A phenylalanine on a helix of the target, flanked by alanine, leucine and tyrosine side chains, is the landmark of this binding site. The target is a bacterial protein containing an extradiol ring-cleavage dioxygenase LigAB LigA subunit domain, and its partner is a helical minibinder of 82 residues. All structures and binding changes described here are calculated, with none measured.

Target sequence: MMSRQAVEQALGKLVLDCEFRAAFFSDPSLAAHHAGLDLTDGERETLALIRPGALAAFKQYLDRKRTMAMLLVSESD

Starting binder: MNYIKKAFRKLIKKLEKLLKKIEKKGGKPIFEDIKRIVNNLERLIKKLLKNYDSLSPNVIIILEDFVDFLYEQYEEAKENIE

Computed backbone of the complex, before any changes:
Amino acid sequence: MMSRQAVEQALGKLVLDCEFRAAFFSDPSLAAHHAGLDLTDGERETLALIRPGALAAFKQYLDRKRTMAMLLVSESD
Amino acid sequence: MNYIKKAFRKLIKKLEKLLKKIEKKGGKPIFEDIKRIVNNLERLIKKLLKNYDSLSPNVIIILEDFVDFLYEQYEEAKENIE
Repeated sequence: MMSRQAVEQALGKLVLDCEFRAAFFSDPSLAAHHAGLDLTDGERETLALIRPGALAAFKQYLDRKRTMAMLLVSESD
Repeated sequence: MNYIKKAFRKLIKKLEKLLKKIEKKGGKPIFEDIKRIVNNLERLIKKLLKNYDSLSPNVIIILEDFVDFLYEQYEEAKENIE
């Protein structure tokens, strides 16, 4: 069973894509199908271990971290 | 030895260390919420480590950032109580 690339893509989408995240936790098999991701039942269960609220909060953290890094880089030297 | 598997094992150890810190704080709801997320992320990482021989470096970076995020959540929760 070779779903490695699909699992990697799904994990990235769960963190970064709020529409995919909402669809996945509503109907994970349908959301995976619509995204063209060939995931096994076990892989979908594994990806669902992180609740959508935690993923959304993590996305907000990443956005703050990127914004802070951009501010530090924009300071003149 | 697979450097990606080494990175995953390091992340698991960091999460276990964070769990020990949370256990010392007792059962306040905010710490229980963080603990639940840490446990679930650890389970996810363990399943990835066992089921795949290699994963993209981008996945490791995302998971490292997630672990850092959880440490920050713990520190913020600790500050808000004190």

Binder helix 3 surrounds that phenylalanine, F58, with I62, D65, F66 and F69. Helix 2 lies along target T46, L49 and I50, and the loop between these helices meets target R4, E8 and E43. Each mutant is compared with the parent, the best design so far.

R43Q+L55N is predicted to bind more weakly than the starting design. Binder R43 rests on target L49, which glutamine only grazes, and asparagine at 55 gives up the leucine's packing against target R4 and E8. The hydrogen bond from binder Y52 to target E43 also goes. Reduced packing is a plausible cause, at either position.

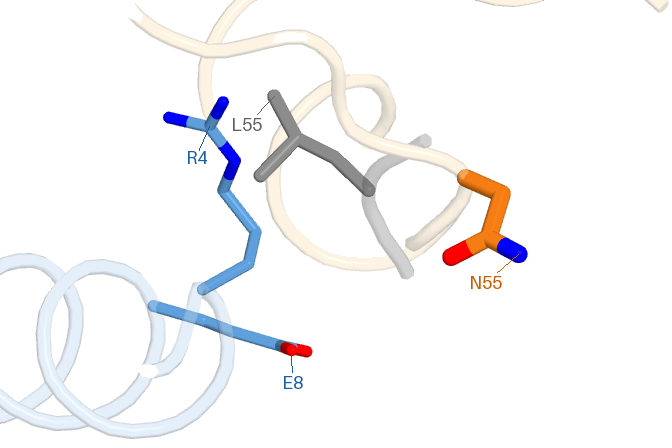
L55N beside target R4 and E8, with the old side chain in gray, the new in orange and target residues in blue. In every panel, a dashed line is a polar contact in that particular model; the text follows the consensus of the predictions, so the two can differ.

L41F+F69L is predicted to bind far more weakly. In the parent, L41 sits against target I50, and F69 spans target A57, F58 and Y61. The mutant cannot be placed reliably, so crowding at 41 and lost aromatic surface at 69 are only guesses.

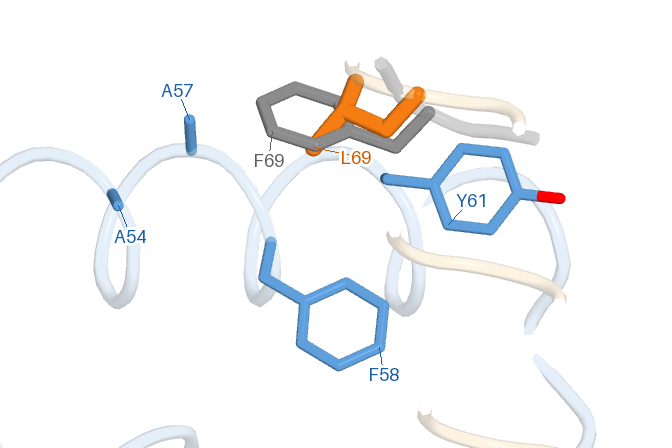
F69L with target A54, A57, F58 and Y61.

N40D+N58W is predicted to bind more tightly, and becomes the parent. Binder D40 trades a hydrogen bond to the backbone of target L49 for a salt bridge with target R51. Binder N58 has no stable partner, whereas tryptophan reaches target E8 and G12, where glycine's lack of a side chain probably leaves room for a broad ring. Either mutation could supply the gain.

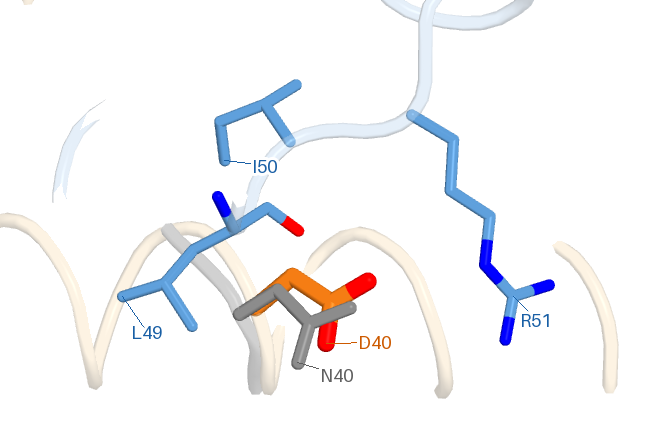
N40D with target L49, I50 and R51.

With L55I+E72Y, predicted binding is about the same, so the parent stays. Isoleucine keeps target R4 but loses E8, while tyrosine keeps target Y61 but forfeits the salt bridge to R64. Those contacts may be dispensable, or offset by new packing of binder F66 against target L55.

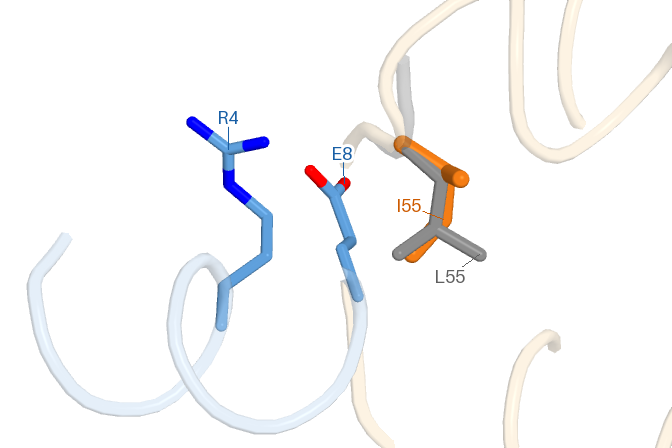
L55I with target R4 and E8.

The mutant K47Y+E72P is predicted to bind more weakly. Binder position 47 keeps target T46 but shifts from L49 toward G42 and E43. Proline at 72 loses target Y61 and R64 and, lacking a backbone amide hydrogen, may also disturb helix 3.

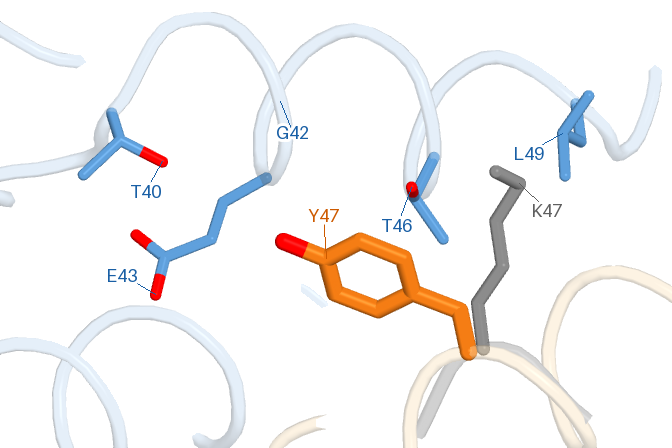
K47Y with target G42, E43, T46 and L49.

For K47L+L48Q, the prediction is much weaker binding. The parent's K47 lies across target T46 and L49, while its L48 only brushes target V7. The mutant yields no dependable structure, though one possibility is that L48 supports the binder's own fold in a way polar glutamine cannot.

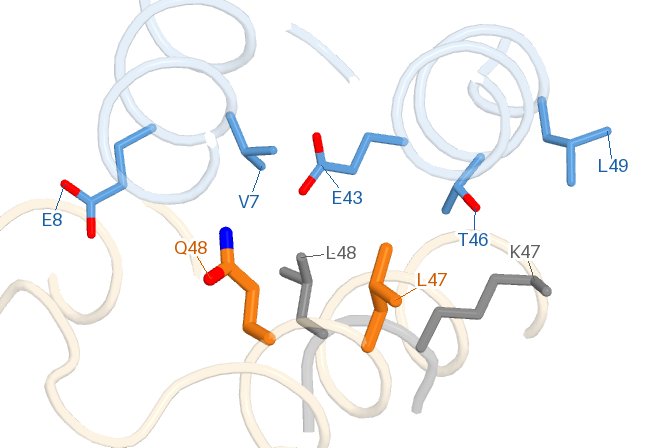
K47L+L48Q with target V7, E43, T46 and L49.

S56A+D68E+F69V+E72L is predicted to bind far more weakly, and its position on the target is uncertain. Alanine removes the hydroxyl that bonds to target E8, valine removes the ring lying on target F58 and Y61, and leucine cannot pair with target R64. Binder D68 has little contact to lose, but no single mutation can be blamed.

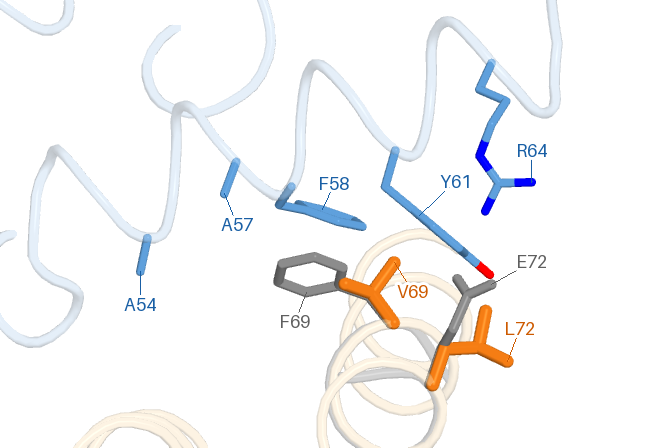
F69V+E72L overlaid on the parent's pose, with target A57, F58, Y61 and R64.

Together, I4A+K47R+I62L+Q73E give tighter predicted binding, and all are carried forward. Binder L62 keeps target F58 and adds V15, perhaps because leucine branches farther from the backbone than isoleucine. Arginine at 47 preserves the packing on target T46 and L49, while binder positions 4 and 73 make no lasting contact. The added hydrophobic contact is an attractive explanation, though I62L is not tested alone.

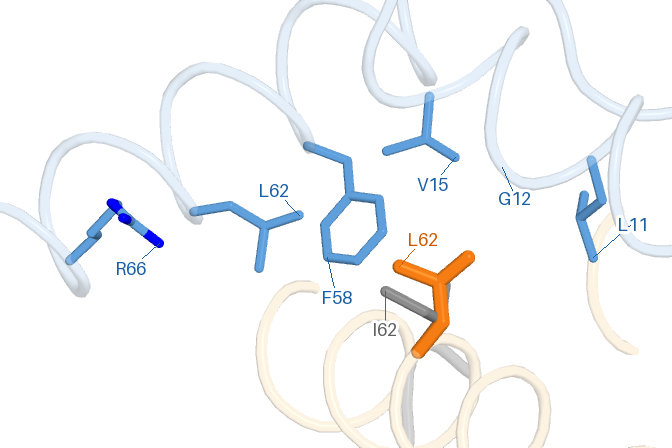
I62L with target L11, G12, V15 and F58.

Against this new parent, R43F+S54E+F66Q+F69W is predicted to bind far more weakly. Binder F43 and W69 keep their predecessors' partners, and E54 remains peripheral. Glutamine at 66, however, loses target I50, as does binder L41, and helix 2 sheds further packing on target T46 and L49. A polar amide probably suits this hydrophobic patch poorly.

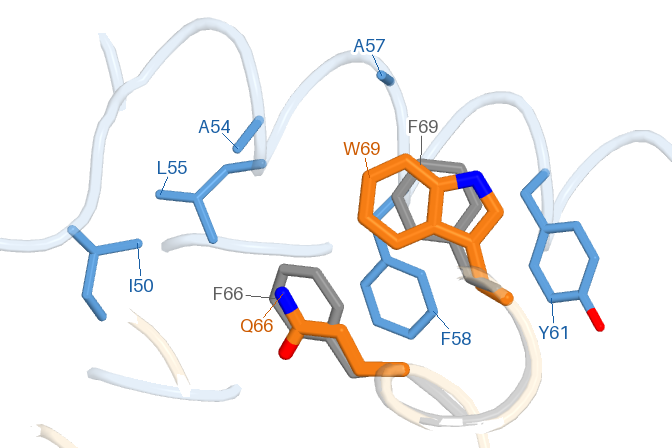
F66Q+F69W with target I50, A57, F58 and Y61.

K35E+S54D leaves predicted binding essentially unchanged and is not kept. Binder position 35 has no regular partner with either charge, and 54 only skims target R4 as serine or aspartate. An acid near an arginine does not automatically make a salt bridge.

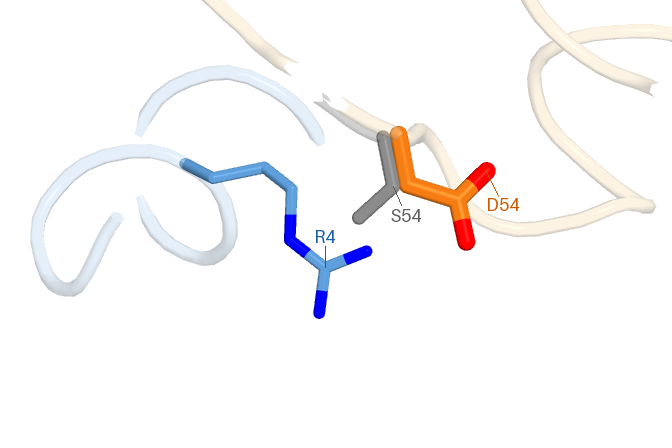
S54D with target R4.

L48D+Y52F is predicted to bind much more weakly. Phenylalanine touches target S3, R4 and V7 but lacks the hydroxyl that bonds to target E43. Aspartate at 48 now lies against that same glutamate, where it may be repelled, and binder L41 and L44 both lose target I50. New contacts need not be favorable ones.

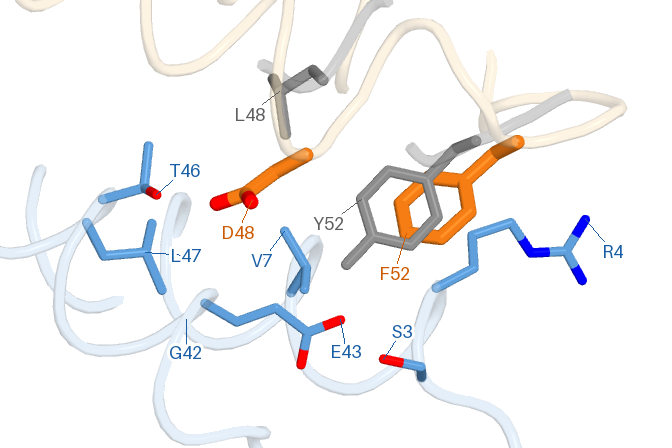
L48D+Y52F with target S3, R4, V7, E43 and T46.

Binding by R43Y+Y52K+L63M+D68A is predicted to be far weaker. In the parent, Y52 engages target R4 and E43, R43 rests on target L49, and the other two positions make only glancing contact. Lysine at 52 would remove a ring and put positive charge near target R4, but there is no trustworthy pose to check this against.

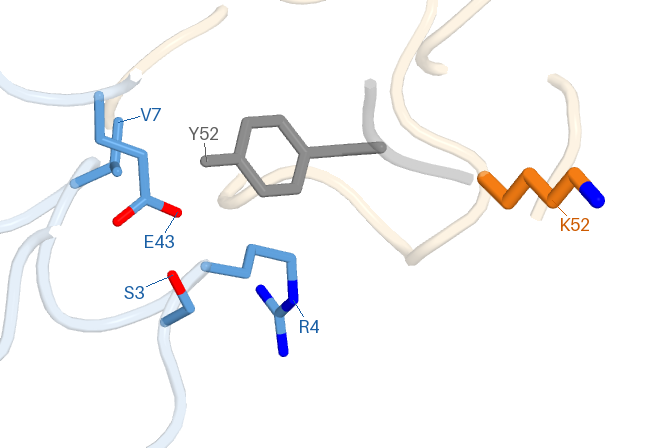
Y52K overlaid on the parent's pose, with target S3, R4, V7 and E43.

S54D+I61K is predicted to bind about as tightly as the parent, which is retained. Aspartate again hardly reaches target R4. Binder position 61, previously without a partner, brings a like charge near target K65 at no evident cost, possibly because both lysines can move in solvent.

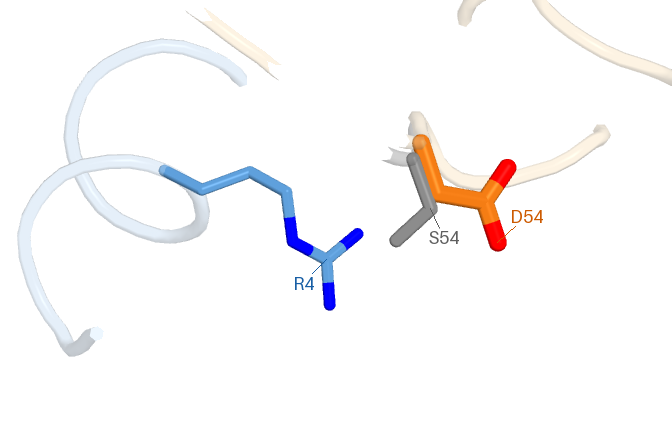
S54D beside target R4.

The pair R47L+L63T is predicted to bind far more weakly. Leucine at binder position 47 holds target T46 but loses L49, and threonine at 63 loses a faint contact with target L11. These small changes hardly explain so large a drop. Threonine, being polar and a poorer helix former, may unsettle the binder itself.

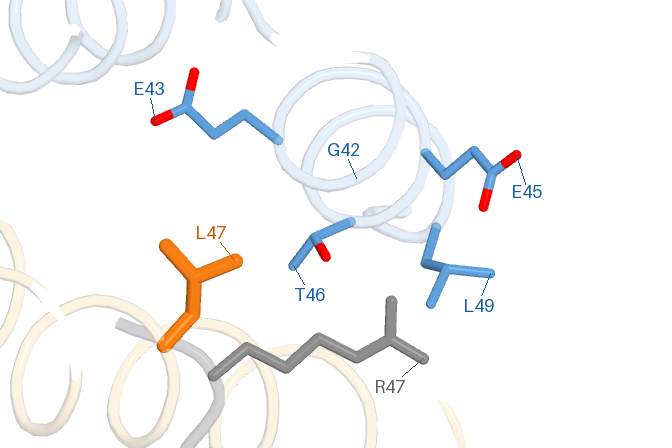
R47L with target E43, T46 and L49.

With L44P+S56N+L62P+F66E, predicted binding is far weaker and no reliable complex emerges. In the parent, L44, L62 and F66 between them cover target V15, T46, I50 and F58, while S56 bonds to target E8. A proline in each contacting helix and a charge on the hydrophobic patch could each be damaging.

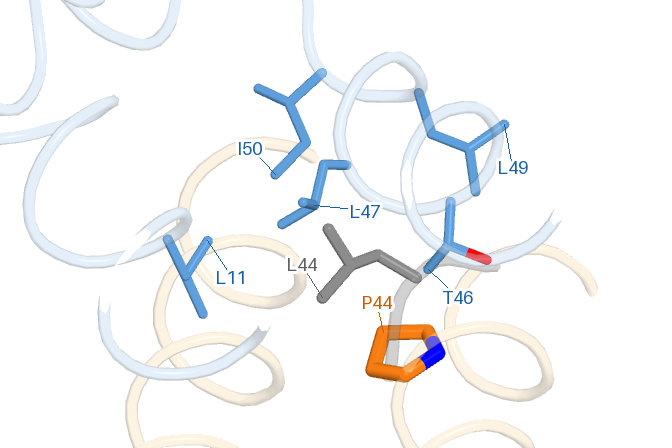
L44P overlaid on the parent's pose, with target T46, L49 and I50.

V59A+L63F is predicted to bind more weakly. Alanine still touches target E8 and phenylalanine now packs against target L11, but binder L62 loses target V15. The larger ring may displace its neighbor, or the smaller alanine may offer less support.

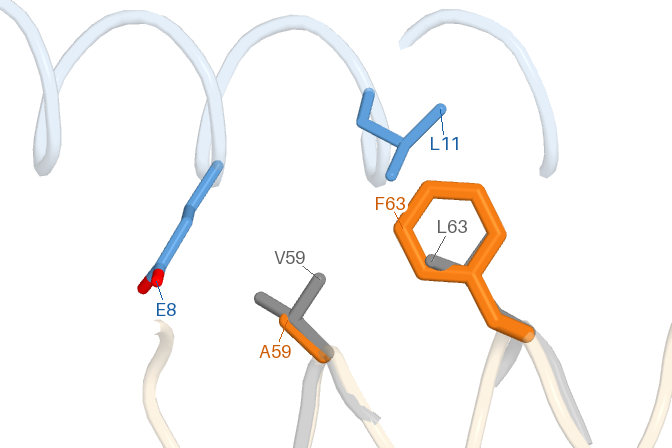
V59A+L63F with target E8 and L11.

The best design overall is the starting binder with I4A+N40D+K47R+N58W+I62L+Q73E, which is predicted to bind more tightly than the original through a confidently modelled interface.

Final binder: MNYAKKAFRKLIKKLEKLLKKIEKKGGKPIFEDIKRIVNDLERLIKRLLKNYDSLSPWVIILLEDFVDFLYEEYEEAKENIE

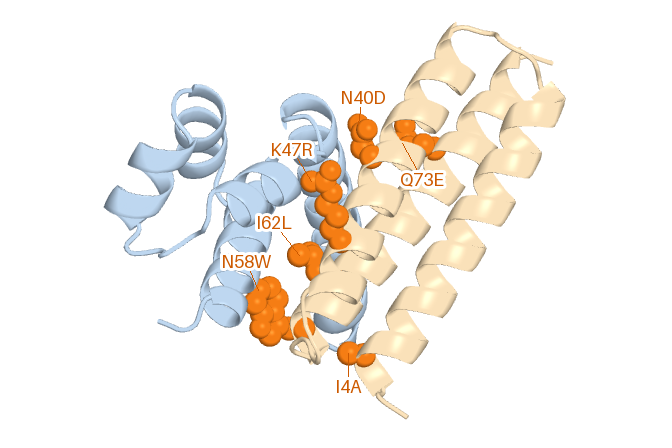
The final complex, with the target in pale blue, the binder in pale orange and side chains that differ from the start as orange spheres.

For this target, the predictions favor hydrophobic cover over I50 and F58, supplied by binder L41 and L44 on helix 2 and the rings of F66 and F69 on helix 3. Binder W58 and L62 extend that cover toward target G12 and V15, although each arrives with other mutations. Long arginine side chains at binder positions 43 and 47 lie over target L49. Aspartate fits at 40, but its salt bridge to target R51 is absent from the final model and should not be counted on.

Around this core, the favored design keeps polar links from binder Y52 to target E43, binder S56 to target E8, and binder D65 to target K65. Binder positions 35, 54 and 61 appear tolerant, as do isoleucine at 55 and tyrosine at 72. Judging from combined mutations, the predictions argue against prolines in the helices, polar residues at binder positions 48, 55, 63 and 66, leucine at 47, smaller side chains at 69, and replacing the tyrosine at 52.